# Mutating a nanobody against an amphibian interleukin

The target is an interleukin family protein from Batrachia, possibly a single domain of it.

Target sequence: MMRCLCLLPAILAISVTADFGRPAADPEEGCAHVSSVFPSMLRELRNTFDKVKDYFQMKDNNLDTILLRDDLLEDFKGQLGCHSVSEMLRFYLDEVLPKANSQNKSIEQTVNFIGNTLFELRHMLKRCHRFLACEKRTKTIRQIKETYSKMEDNGINKAMGEFDIFIDYIEEYLMSKKR

Starting nanobody, numbered sequentially along the chain: QVQLVESGGGLVQAGGSLRLSCAVSGRTDRVQAMGWFRQAPGKEREFVAGIGTSDDSTYVADSAKGRFTISRDNAKNSVYLQMDSLKPEDTALYYCAAWIHDLKYYLRTAAYYNYWGQGTQVTVSS

Predicted starting complex, target first:
């Protein structure tokens, strides 16, 4: 098993090196701008999701299964949290949203907007948080993807129906980075 | 963090009424929805009624529709279950539960609730 340690030069070298030797003389220009827009992006995602929330939750036929359990939040708040956040953003962008978009013409524009906003969020986080390049996945994320896959087409409805939980966990991750 | 304390249970005759209360303390700002569940001996816990925080929408299980009403008092951080026209089948241990995520349709699913009270017994005699 390959260990992805805190050898991430982007995160640890920038954060630790800048903090160890001297205060950075420059504000992180892109990160200052990006940090100021995160709250509005999350609010926009929640408001937009409210337009399709009933559609996905009403179609979800497996009410006994939770996809995004509390251990995902624990991963987000852990030492490799930026890794876990990046992997979950990729999961929604690459696996869930494209299939959700094709389910119904009446929700297509709303789902597209969610996808575009998540895409922007991930790109901004990559610049500021230096997402890990290695493909280490926690047991939690592997289990999420397995549970999703086992539900077949209903996995789409479940993953979208829990979108609020995902956004809440991202918000908790971002709050933990403010120190 | 969040603590829930139920009260108001007891023995009542069929056709009677009871009002259950659930007092919420601790980090009440984290609570997005509240629900009442019940469990009769030998049965699985079932949803009775739920209420959201953002729009005061209420949801009542089919078995209780028209007889039970859920309400909240934000000033007292309390949620109530008014139970009218009680039947012996309503005999159960009634639990208050809190939901910290804004999952409107999933309000009926016990697995999403993070906090639970200890329960209050309701017994409906003939």

All structures here are predicted, and every binding outcome rests on their computed interface scores, not on measurement.

## Step 1: L103P + A111Y

This pair of CDR3 mutations is predicted to be very harmful. Binder L103 only grazes target K53 and Q57, while binder A111 rests against target I66. The variant cannot be placed reliably. Proline may distort the loop, or tyrosine may crowd the site, and the starting design stays.

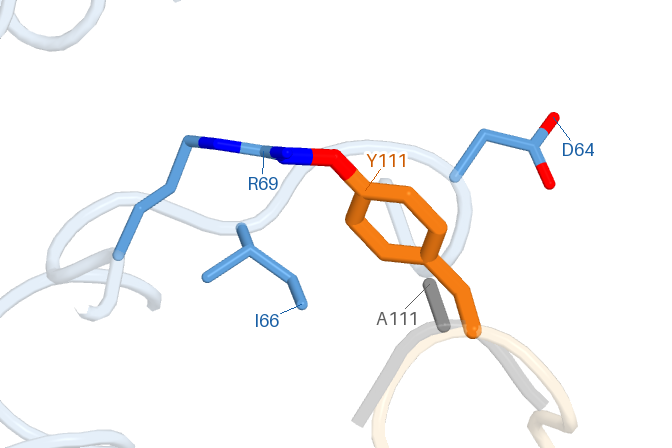
A111Y near target D64, I66 and R69, with the old side chain gray, the new one orange and target residues blue. Dashes in these pictures mark polar contacts in a single prediction; the description keeps to bonds found in a majority of the models.

## Step 2: I100V + K104R

With these CDR3 mutations, predicted affinity is higher. Binder position 100 makes no lasting contact with either side chain. Binder K104 simply lies against target K53, whereas arginine adds salt bridges to target D50 and D54, despite the positive K53 nearby. Its broad guanidinium group plausibly suits these neighbouring helical carboxylates, though the mutations are not tested separately. Binder N114 also gains a hydrogen bond to target D70. Both mutations are kept.

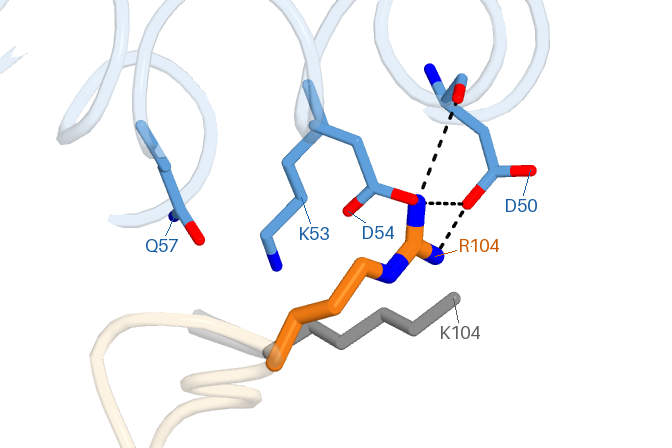
K104R beside target D50, K53, D54 and Q57.

## Step 3: L103I + Y106I

The modelled interface deteriorates sharply. Binder L103 only brushes target Q57, but the neighbouring CDR3 residue Y106 contacts target Q57, D60, L63 and G161 and hydrogen-bonds to D60. Isoleucine lacks both the ring and the hydroxyl, which may be why no dependable binding mode emerges. Neither mutation is retained.

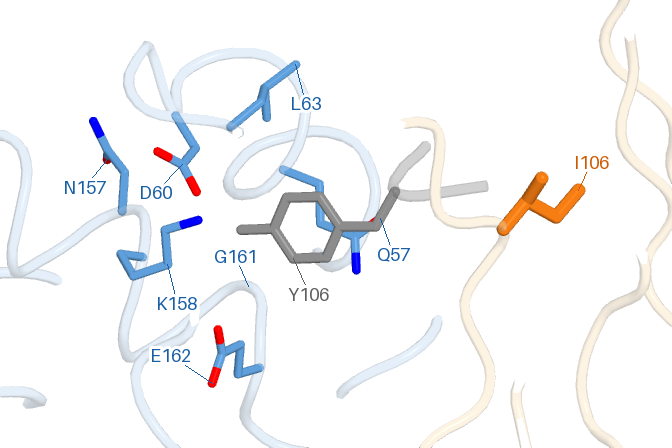
Y106I, laid onto the earlier design's pose, among target Q57, D60, L63 and G161.

## Step 4: Y106E + N114S

This variant is far inferior by the score to the best design so far, and its placement is uncertain. Binder Y106 and N114 hydrogen-bond to target D60 and D70 respectively. Glutamate would bring a negative charge toward D60, and serine may be too short to reach D70. The pair is dropped.

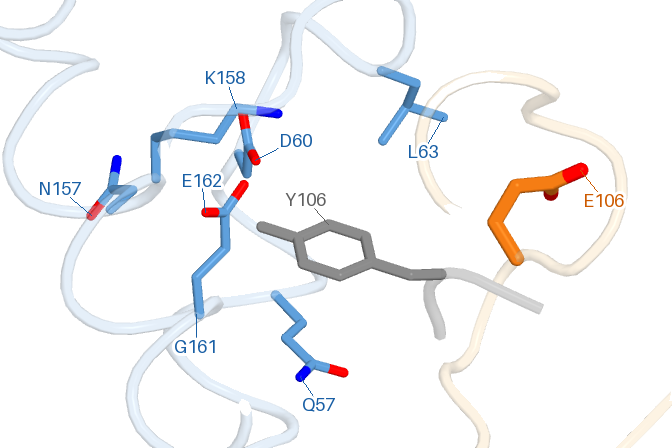
Y106E near target Q57, D60, L63 and E162.

## Step 5: Y105G + T109A

Shrinking these CDR3 side chains is predicted to be helpful. Binder Y105 leans on target Q57, M58 and L63. Glycine gives up that packing but keeps the backbone hydrogen bond to Q57, and binder A109 touches target L63 as threonine did. Binder N114 loses its bond to target D70. These contacts do not explain the gain, although glycine may let the loop settle more easily. Both mutations carry forward.

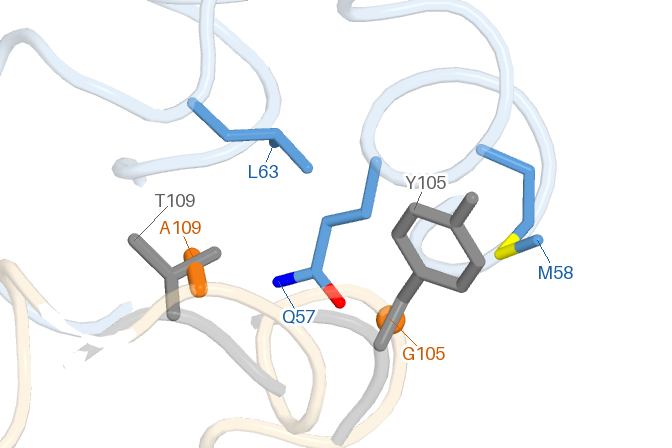
Y105G + T109A beside target Q57, M58 and L63.

## Step 6: Y106K + A109I

Predicted affinity is much lower, with no trustworthy complex. Lysine could in principle pair with target D60, but it lacks the flat packing surface of binder Y106. Isoleucine also adds bulk where binder A109 meets target L63. Either could be responsible, and both are discarded.

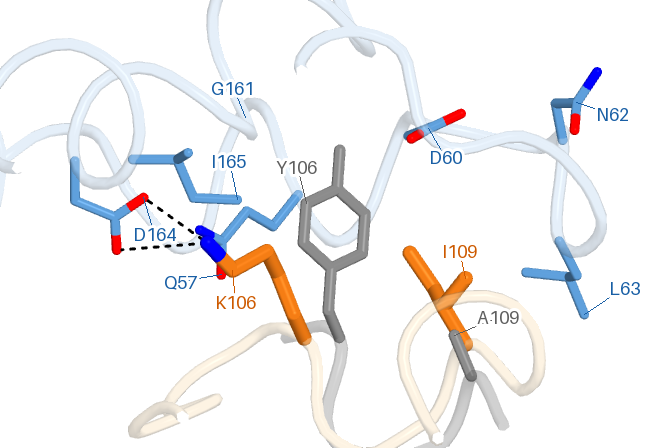
Y106K + A109I near target Q57, D60, L63 and G161.

## Step 7: L103F + A109S

The score ranks this variant far below the best design so far, and its orientation on the target is unresolved. Binder L103 hardly reaches target Q57, so phenylalanine may instead upset the loop's own shape. Serine puts a polar group where binder A109 meets the hydrophobic target L63. Neither is kept.

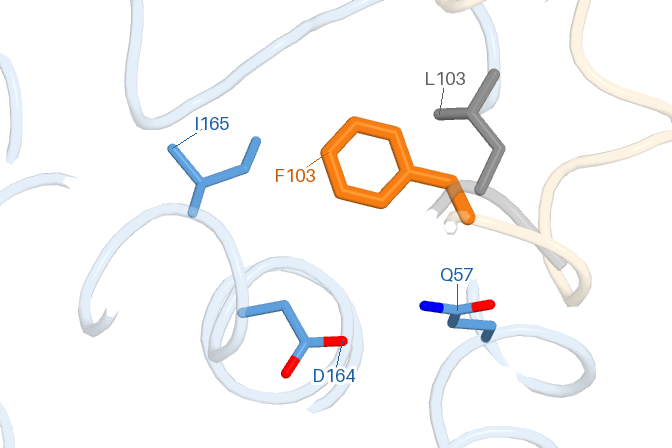
L103F near target Q57, D164 and I165.

## Step 8: V31T + D56G

The modelled interface improves. Binder positions 31 in CDR1 and 56 in CDR2 make no persistent target contact before or after, and binder D102 loses a salt bridge to target K53. The contacts leave the gain unexplained, though shedding a negative charge might help against a largely acidic site. Both mutations are adopted.

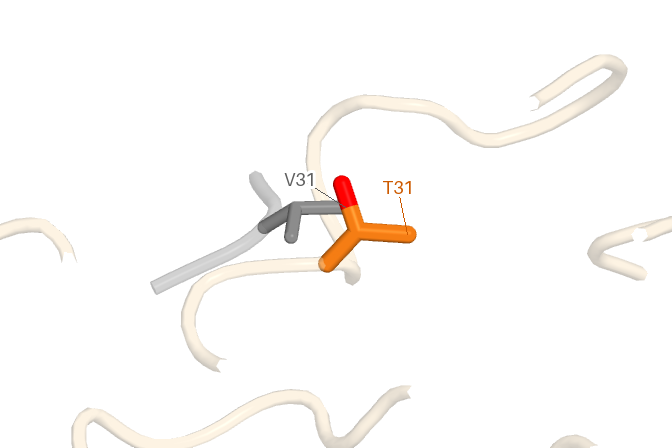
V31T, with no target residue close enough to be drawn.

## Step 9: H101F + Y112V

These CDR3 mutations are predicted to be strongly harmful. Binder H101 contacts target I165 and hydrogen-bonds to target D168, while phenylalanine lies against D164 and D168 without that bond. Binder Y112 covers target I66 and E162 and hydrogen-bonds to K158 and E162, all of which valine loses. Both sites appear to need a ring that also carries a polar group. The pair is rejected.

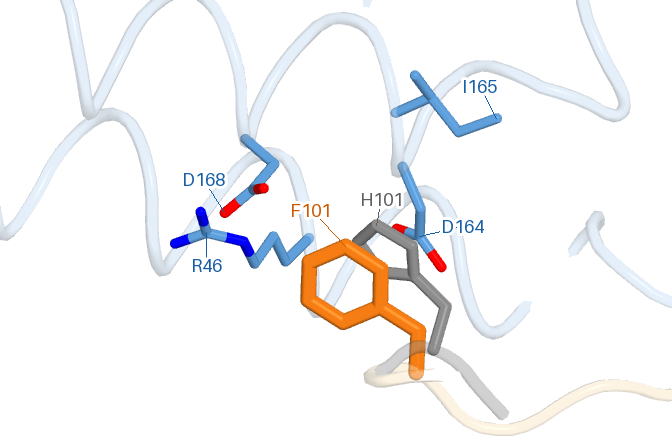
H101F, with the old binder laid onto the new pose, near target D164, I165 and D168.

## Step 10: W99G + R108V

This CDR3 pair is superior by the score. Binder position 99 has no stable target contact in either form. Binder R108 hydrogen-bonds to the backbone of target Q57 and D60 and contacts M58 and L63, whereas valine only skims L63.

Elsewhere, salt bridges return between binder R30 and target E172 and between binder D102 and target K53, and binder Y106 reaches target E162. Packing of binder R104 on target D54 and of binder A111 on target D64 recedes. Removing bulk may let the loop reseat. Both mutations stay.

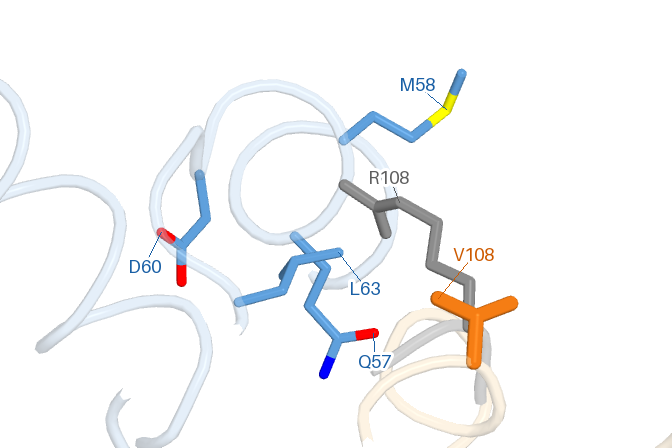
R108V beside target Q57, M58, D60 and L63.

## Step 11: Y106K + A109F

Predicted affinity is far lower, and the model finds no convincing arrangement. Binder Y106 by now spans target Q57, D60, L63, G161 and E162, a surface lysine is unlikely to cover. Phenylalanine may also crowd the spot where binder A109 lightly touches target L63. The best design so far is unchanged.

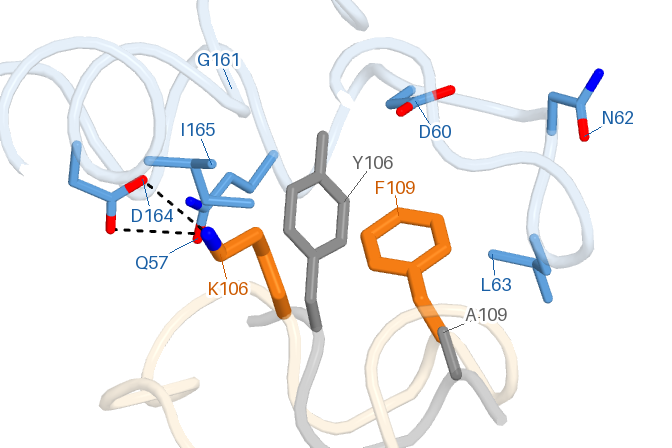
Y106K + A109F near target Q57, D60, L63 and G161.

## Step 12: Y112R + N114M

The modelled interface deteriorates greatly. Arginine at binder 112 still contacts target I66 and forms a salt bridge with E162, but it loses I165 and places a positive charge near K158, where tyrosine made a hydrogen bond. Methionine loses binder N114's faint contact with target D70. The salt bridges of binder R30 and D102 also disappear. A neutral hydroxyl seems better suited to sitting between opposite charges, and the pair is dropped.

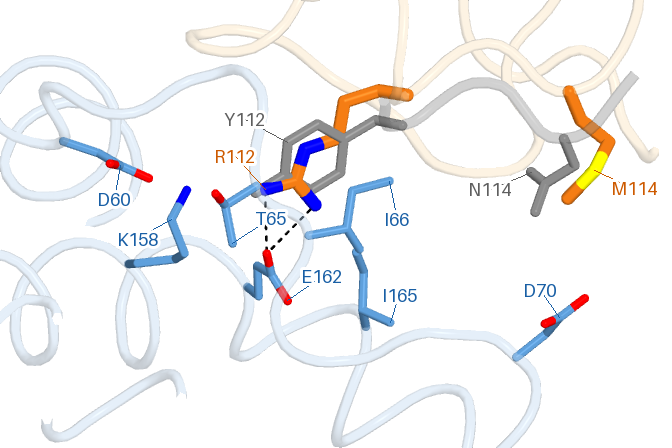
Y112R + N114M near target I66, D70, K158, E162 and I165.

## Step 13: S57K + A111P

Together these mutations are predicted to be helpful. Binder position 57 in CDR2 stays clear of the target. Binder A111 only brushes target L63, D64 and I66, while proline settles against D64 and I66. Its compact ring may fill the space and stiffen CDR3, though the added positive charge could also contribute. Both are retained.

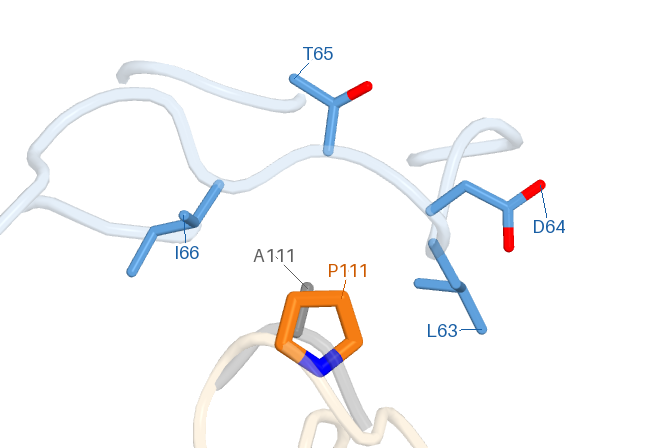
A111P against target L63, D64, T65 and I66.

## Step 14: R30H + Y106R

The result is markedly inferior by the score. Histidine loses the CDR1 salt bridge from binder R30 to target E172. Arginine at binder 106 pairs with target D164 and hydrogen-bonds to the backbone of G161, but it approaches the positive K53 and abandons D60, L63 and E162. Binder G105 also loses its backbone bond to target Q57. The new bonds apparently do not offset these losses, and neither mutation is kept.

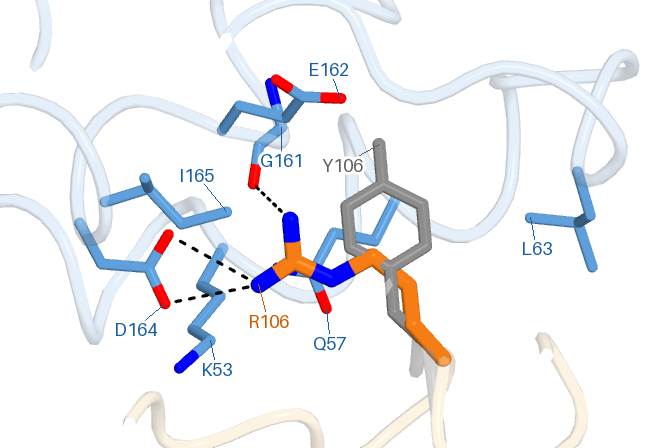
R106 replacing Y106 near target K53, Q57, G161 and D164.

## Step 15: R104K + G105A

This pair is predicted to be severely harmful, leaving no credible docked structure. Lysine probably forfeits binder R104's salt bridges to target D50 and D54, and alanine may restrict the backbone through which binder G105 bonds to target Q57. The starting design accommodates lysine and tyrosine here, so the effect likely depends on the rest of the loop. Both are discarded.

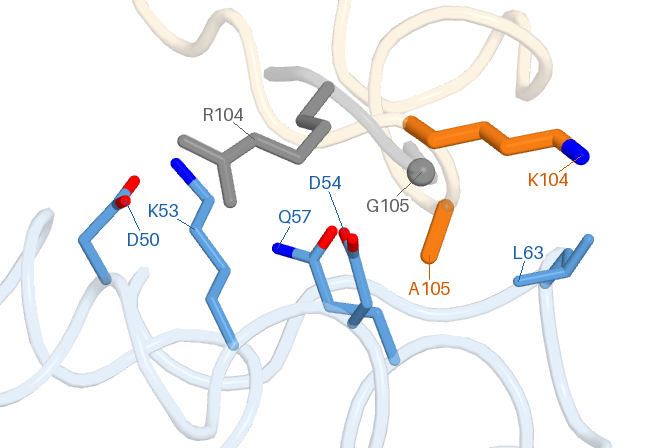
R104K + G105A, laid onto the earlier design's pose, near target D50, D54 and Q57.

## The final design

The best design overall comes from step 13 and carries I100V + K104R + Y105G + T109A + V31T + D56G + W99G + R108V + S57K + A111P. It is far superior to the start by the score, and its interface is predicted with confidence.

Final sequence: QVQLVESGGGLVQAGGSLRLSCAVSGRTDRTQAMGWFRQAPGKEREFVAGIGTSDGKTYVADSAKGRFTISRDNAKNSVYLQMDSLKPEDTALYYCAAGVHDLRGYLVAAPYYNYWGQGTQVTVSS

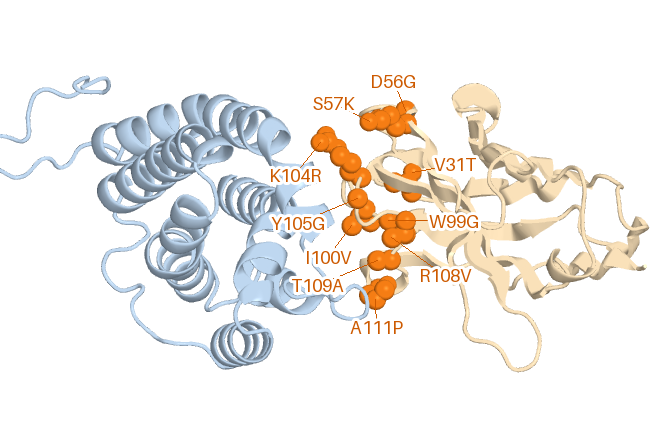
The final complex, with the target pale blue, the binder pale orange and side chains that differ from the start as orange spheres.

## What this target wants

The predictions favor a CDR3 anchored by rings with polar groups: binder Y106 bonding to target D60, Y112 to target K158 and E162, and H101 to target D168, with packing against target L63, I66 and I165. Around them, they favor binder R104 facing target D50 and D54, R30 facing target E172, and D102 facing target K53. Compact residues suit the rest of the contact surface, with binder G105 at target Q57, A109 at target L63 and P111 at target D64 and I66.

They disfavor charged or aliphatic replacements for the two tyrosines, loss of the hydrogen bond at binder 101, and bulk or polarity at 109. Every variant that replaces binder L103 also fares poorly, despite its minimal contact. Because all mutations come in pairs, these single-position preferences remain inferences.